# Side-chain swaps in a minibinder against a Nocardioides DUF6226 protein

A tryptophan on a β-strand, next to a glutamate, marks the site on the target, a DUF6226 family protein from Nocardioides. The binder is a helical miniprotein of 86 residues. All structures and binding outcomes here are predicted rather than measured.

Target: MGTFNWDWANGGPPDAAYSRVTRDLAAVCADFVAWLDRLPGELGATYDCSTSVDGGVTTITPSDRAASPLRLERREHDGGGTIVVVGFGRQCSEWVTDCLCDACDGDSAEFIEAAEDLVAVVTGGFDEFRRDHEEGYLAQGRGGASSSGPGVTGEFFEVTWTPWRRR

Starting binder: MKKFKNKDNIGYYLYLELVRLVYKDGNASPTKVIRRVGKILGKSPSELSVKIKKKAEQSYYLISQTDDEEKILEIIEELLEVIEEN

Co-folded model of the target and the binder:
Amino acid sequence: MGTFNWDWANGGPPDAAYSRVTRDLAAVCADFVAWLDRLPGELGATYDCSTSVDGGVTTITPSDRAASPLRLERREHDGGGTIVVVGFGRQCSEWVTDCLCDACDGDSAEFIEAAEDLVAVVTGGFDEFRRDHEEGYLAQGRGGASSSGPGVTGEFFEVTWTPWRRR
Amino acid sequence: MKKFKNKDNIGYYLYLELVRLVYKDGNASPTKVIRRVGKILGKSPSELSVKIKKKAEQSYYLISQTDDEEKILEIIEELLEVIEEN
Repeated sequence: MGTFNWDWANGGPPDAAYSRVTRDLAAVCADFVAWLDRLPGELGATYDCSTSVDGGVTTITPSDRAASPLRLERREHDGGGTIVVVGFGRQCSEWVTDCLCDACDGDSAEFIEAAEDLVAVVTGGFDEFRRDHEEGYLAQGRGGASSSGPGVTGEFFEVTWTPWRRR
Repeated sequence: MKKFKNKDNIGYYLYLELVRLVYKDGNASPTKVIRRVGKILGKSPSELSVKIKKKAEQSYYLISQTDDEEKILEIIEELLEVIEEN
């Protein structure tokens, strides 16, 4: 549940809220950061995988080379709080906590839910593709996303990433 | 829809994504809407201008309030204008 809970029937956030941070972002992100800190251990207990940390990037790599690693990139936000990008497959990335302004009104529960959905996609296996100005991923019955437009360039490919192997 | 059938046109992709968010999610958070629009533009949410962020969320809301395709196309055209100006 957000702090401001802006109402779009009444015009939504004021313009100033989009460039304003009045919340304690460390507090806003605290539960999510704790969840992120626990995630590699929980995945390691469930799946046959290993964890490495290099700079601000935690990589959880399944032993099965046909399964996709999970990459968790963290950085500090200028106003406190944590920017998190979840990377997987060849090309997929998702910005979970960006943006943290008053207008976006995001919180840890929302960030955890979004990240849990992405973890479920990665550990459950997914199809990844780049084709005709579209790239993305699809996990049948569990979600998917794509980016589209003239900025999508590179070689076409299709890859099926297998589920992570349980211990 | 004719104006947006060209796959090189950002408007086509904005139309598809926002309509999908309305009909699939039905109650996408402001953060999710902005992330999806940013993805189409190749930008993170924090890289988007205030005007783009607000117009994107407003567009999602307005599309959710109508089933008139011509109105939806007008909403997307207005969003495109804001994107091109910012």

Each step modifies the baseline, the best design so far. Residues belong to the binder unless identified as the target's.

## Y13W and R35N

Swapping in Y13W on helix 1 and R35N on helix 2 outperforms the starting design in silico. The larger ring keeps target S148 and G149 and reaches target H133 and E134. Where arginine only grazed the surface, the short amide of N35 hydrogen-bonds to the backbone of target W95 and T97. Either could explain the gain, and both are carried forward.

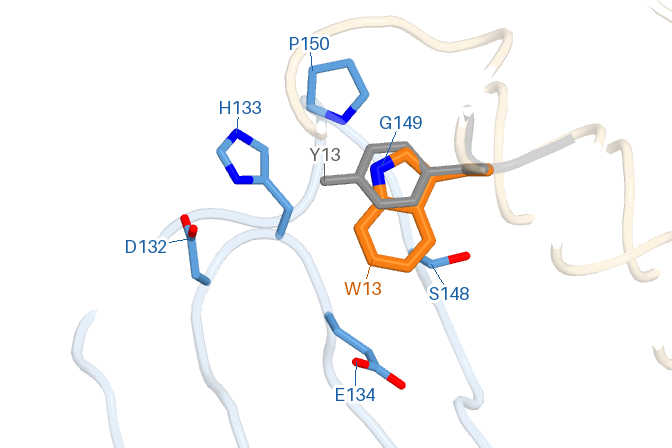
Y13W near target H133, E134 and S148, with the old side chain gray, the new orange and the target's residues blue. The close-ups each come from a single predicted structure, whose polar contacts are dashed; the text counts only contacts that most of the models share.

## K39Q

K39Q, on helix 2, underperforms the baseline. Lysine's hydrogen bond to the backbone of target S93 gives way to a bond from the binder's backbone to target S147. A long, charged donor may suit this strand better.

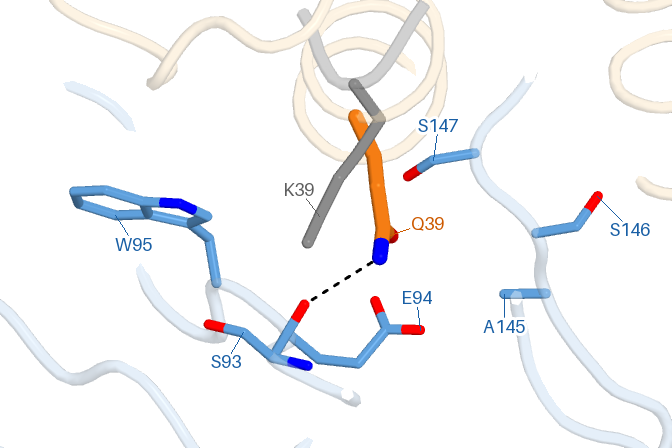
K39Q beside target S93, E94 and S147.

## K7R and K43Q

With K7R on helix 1 and K43Q in a loop, the design outperforms the baseline and replaces it. Position 7 loses its contact with target H133, while Q43 brushes target W95, where lysine had no stable partner. Neither explains the gain directly, although nearby S44 and S46 gain hydrogen bonds to target D98.

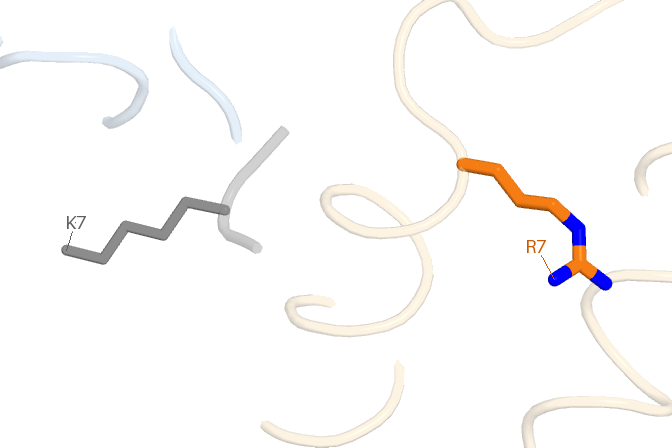
K7R, with the old binder overlaid on the new pose and no target residue close by.

## R36F and K53E

Combining R36F on helix 2 with K53E on helix 3 underperforms by a wide margin. R36 had hydrogen-bonded to target S147, and K53 had rested against target Y18 and C99. The variant cannot be placed reliably, so its contacts are unknown. Its more negative charge may suit this acidic site poorly.

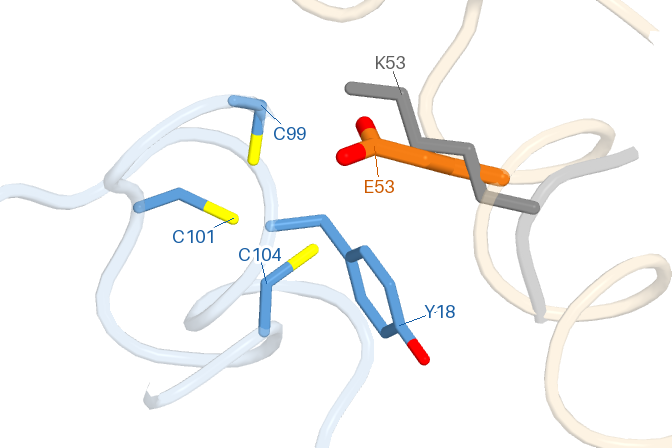
K53E near target Y18, C99 and C104.

## P30V and N35A

The helix 2 swaps P30V and N35A fall far below the baseline. Valine keeps proline's contact with target C104, but alanine cannot reproduce the side-chain hydrogen bond to the backbone of target W95, and the binder shifts. That missing bond is a plausible cause, though neither swap is tested alone.

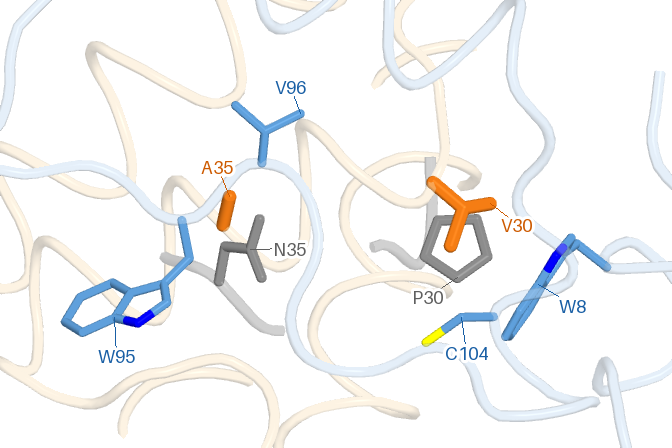
N35A and P30V with target W95, V96 and C104.

## K24R and K39R

K24R on helix 1, paired with K39R, underperforms in silico. Position 24 stays peripheral. R39 keeps the bond to the backbone of target S93 and adds contacts with target S146 and S147, yet hydrogen bonds to target E110 and D98 disappear elsewhere. Accommodating arginine may cost more than it contributes.

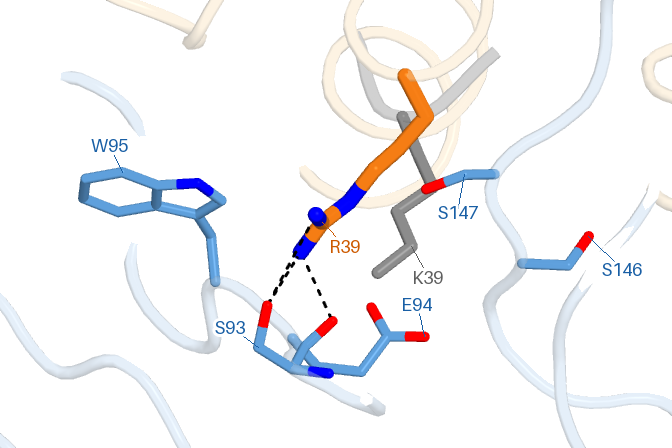
K39R among target S93, S146 and S147.

## P45F and V50T

The loop swap P45F and the helix 3 swap V50T together underperform the baseline. Phenylalanine keeps target D98 but trades target W95 for C99 and C104, while threonine touches target D15 as well as Y18. The binder moves and loses its hydrogen bonds to target E110, perhaps because proline had held the loop in shape.

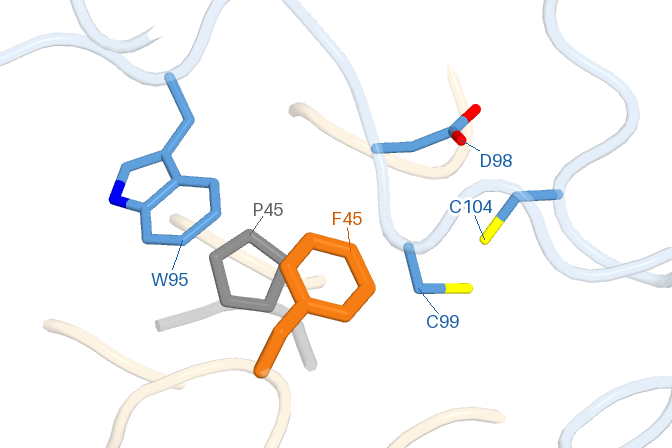
P45F beside target W95, D98, C99 and C104.

## K39R and K54Y

Pairing K39R with K54Y on helix 3 underperforms heavily. R39 exchanges the bond to target S93 for a salt bridge with target E94. Y54 still lies against target W8 and Y18, but forfeits lysine's salt bridge with target D15 and bonds to the target backbone at G11 instead of P13. The lost charge pair may contribute to the accompanying shift in pose.

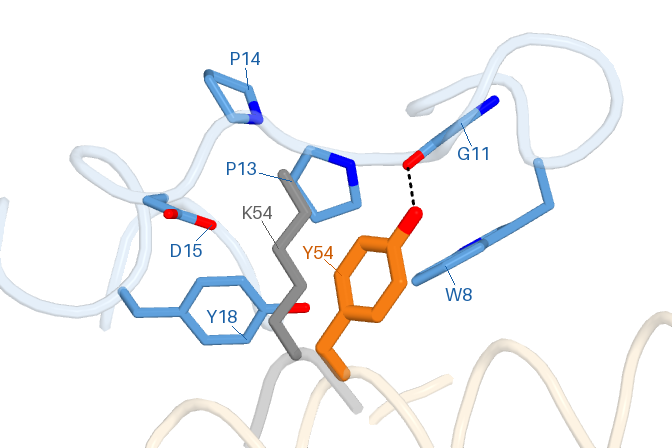
K54Y among target W8, G11, D15 and Y18.

## R36P

R36P alone leaves the design far behind the baseline. The hydrogen bond to target S147 vanishes with no lasting replacement, and the displaced binder loses bonds to target E110 and D98. Proline lacks a backbone NH, so it probably disturbs helix 2 as well as removing arginine's reach.

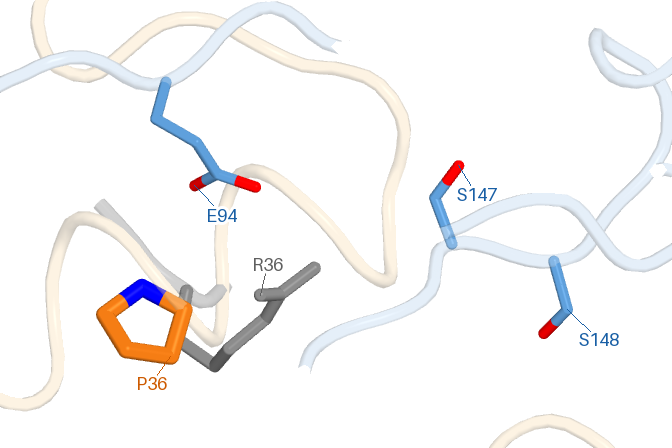
R36P near target E94, S147 and S148.

## S44A and Q58N

A design carrying S44A in the loop and Q58N on helix 3 underperforms. The shorter amide at 58 still meets target W8. Alanine stays against target W95 but lacks the hydroxyl that bonded to target D98, and S46 loses its bonds there too. The two serines may work together around this carboxylate.

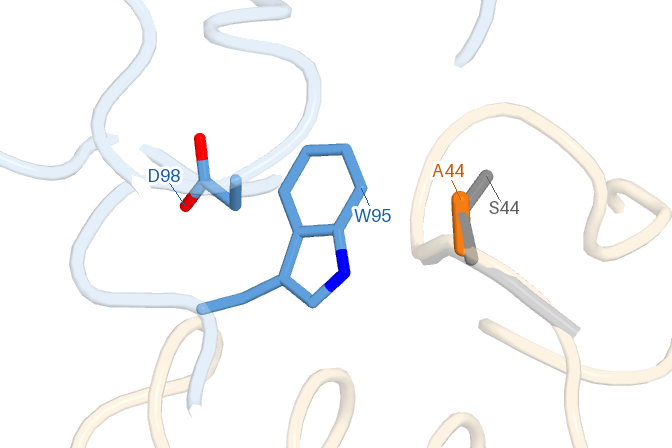
S44A beside target W95 and D98.

## K39M

The single swap K39M underperforms in silico. Methionine leans on target E94 but cannot donate lysine's hydrogen bond to the backbone of target S93. A flexible chain of similar length is apparently insufficient without the amine.

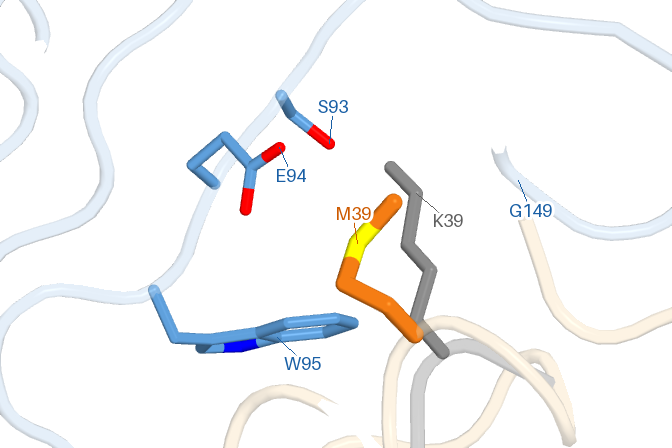
K39M with target S93, E94 and W95.

## E57Q

On helix 3, E57Q outperforms the baseline and is carried forward. Glutamine keeps the contact with target W8 and the hydrogen bond to target Y18, though it packs less against that tyrosine. Elsewhere, I34 gains target C99 and C104, and N35 bonds to the backbone of target V96. Removing a negative charge while preserving hydrogen bonding may ease the approach to an acidic surface.

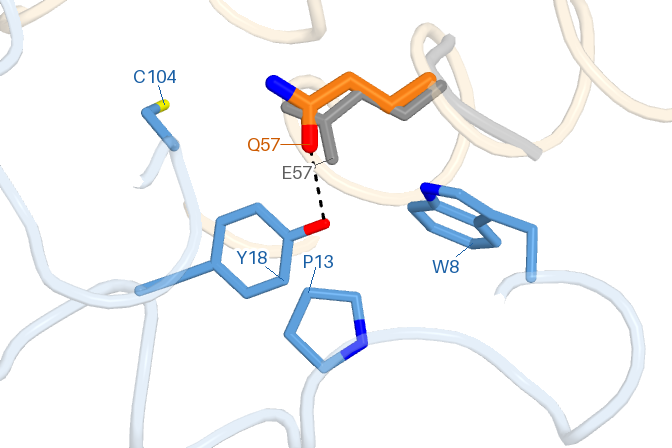
E57Q beside target W8 and Y18.

## K39L and Q43S

Together, K39L and Q43S underperform the new baseline. Leucine retains contact with target W95 but loses the bond to target S93, again suggesting a role for lysine's amine. The shorter S43 no longer brushes target W95, and S44 releases its bond to target D98.

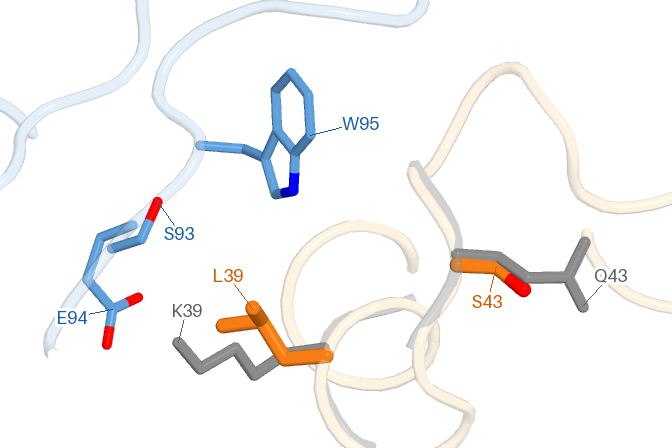
K39L and Q43S near target S93, E94 and W95.

## R20F and K53E

R20F on helix 1, combined with K53E, underperforms. Either residue at 20 only skims target S146, while position 53 keeps target Y18 but loses target C99. S46 also loses packing against target D98 and C99. Reversing the charge near this acidic loop could be responsible, but its effect is not isolated.

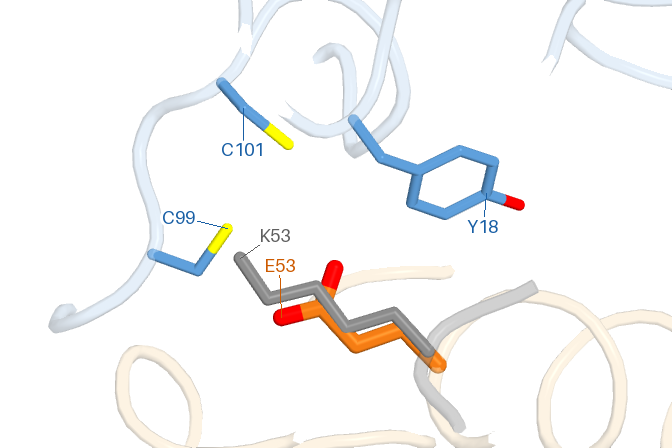
K53E with target Y18, C99 and C101.

## K5L

The loop swap K5L performs about level with the baseline and is not kept. Neither lysine nor leucine engages the target consistently, which may explain why the position tolerates such different chemistry.

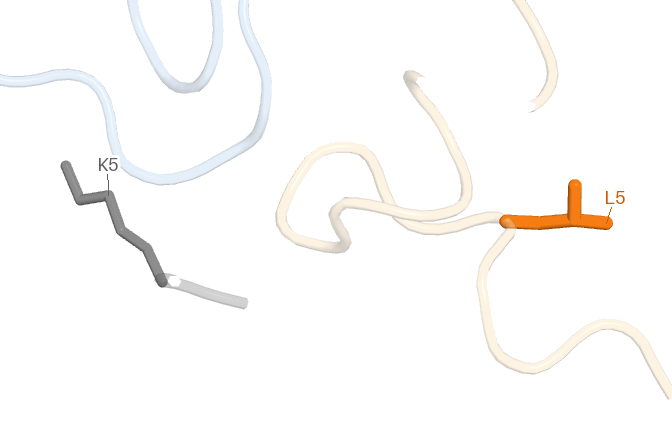
K5L, with the old binder superposed on the new pose and no target residue within drawing range.

## R36Q and K39R

With R36Q and K39R, the design underperforms in silico. Glutamine gives up arginine's salt bridge with target E94 and its hydrogen bond to target S147. R39 takes over the bridge but leaves target S93, and the binder shifts, drawing W13 off target S148 and G149. The placement of the positive charge seems to matter.

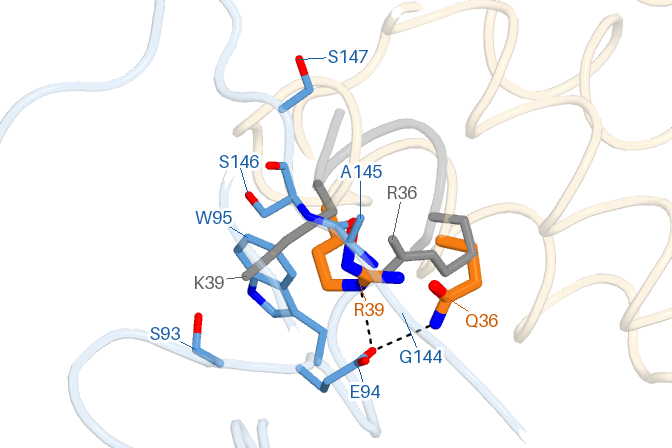
K39R and R36Q among target S93, E94, A145 and S147.

## T31V and N35H

The helix 2 pair T31V and N35H roughly matches the baseline, which stays unchanged. Valine replaces threonine's hydrogen bond to target E110 with packing against target C104 and E110. Histidine loses the bond to the backbone of target V96 but preserves the one to target W95, so it may fill much of asparagine's role.

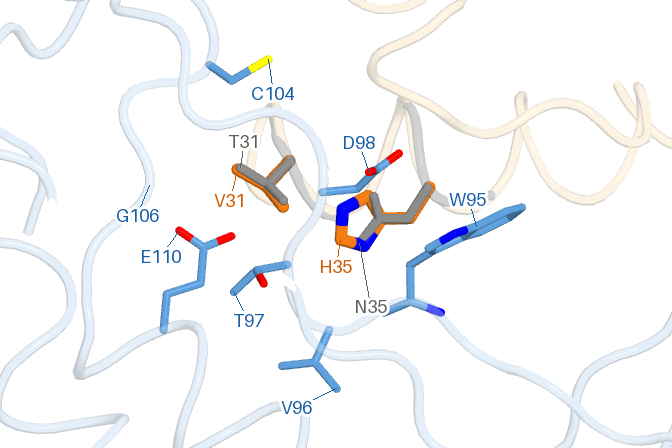
T31V and N35H with target W95, V96, C104 and E110.

## W13Q and P45M

Introducing W13Q and P45M makes the design underperform by a large margin. Tryptophan had covered target E134 and S148 to P150, a patch that glutamine scarcely reaches. Methionine stays with target D98 but leaves target W95, and the pose changes. Losing the broad ring, the rigid proline or both could account for the drop.

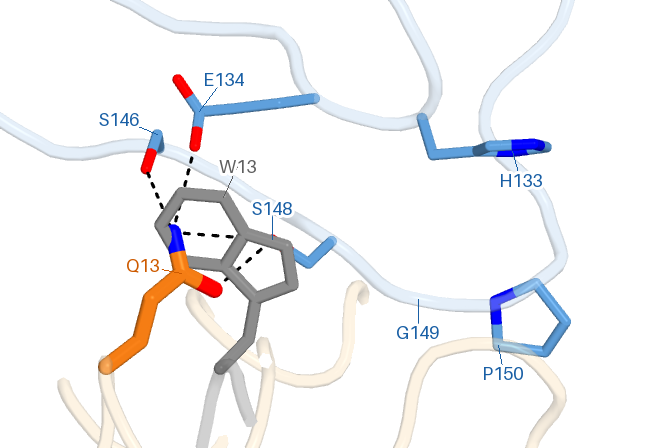
W13Q near target E134, S148, G149 and P150.

## The resulting design and the target's preferences

The best design comes from step 12 and carries K7R, Y13W, R35N, K43Q and E57Q. It far outperforms the start in silico, and its interface is predicted with confidence.

Final binder: MKKFKNRDNIGYWLYLELVRLVYKDGNASPTKVINRVGKILGQSPSELSVKIKKKAQQSYYLISQTDDEEKILEIIEELLEVIEEN

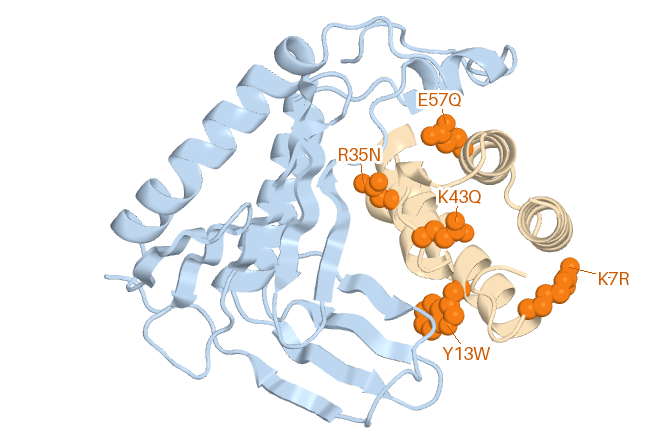
The final complex, with the target pale blue, the binder pale orange and the changed side chains as orange spheres.

Along the target's strand from S93 to V96, the predictions favor well-placed hydrogen-bond donors: asparagine or possibly histidine at 35, arginine at 36 to pair with target E94, and lysine at 39. They also favor a broad aromatic at 13, with tryptophan covering target S148 to P150. In the loop, S44, P45 and S46 offer hydroxyls and rigidity around target D98, while S29 and T31 bond to target E110. Facing target W8, D15 and Y18, the preferred helix 3 has lysines at 53 and 54 and a neutral amide at 57.

The models disfavor proline at 36 and every tested replacement of K39, including arginine. They also argue against an acid at 53, tyrosine at 54, bulky residues at 45 and alanine at 35 or 44. These last cautions, like those on arginine and leucine at 39, rest on paired swaps.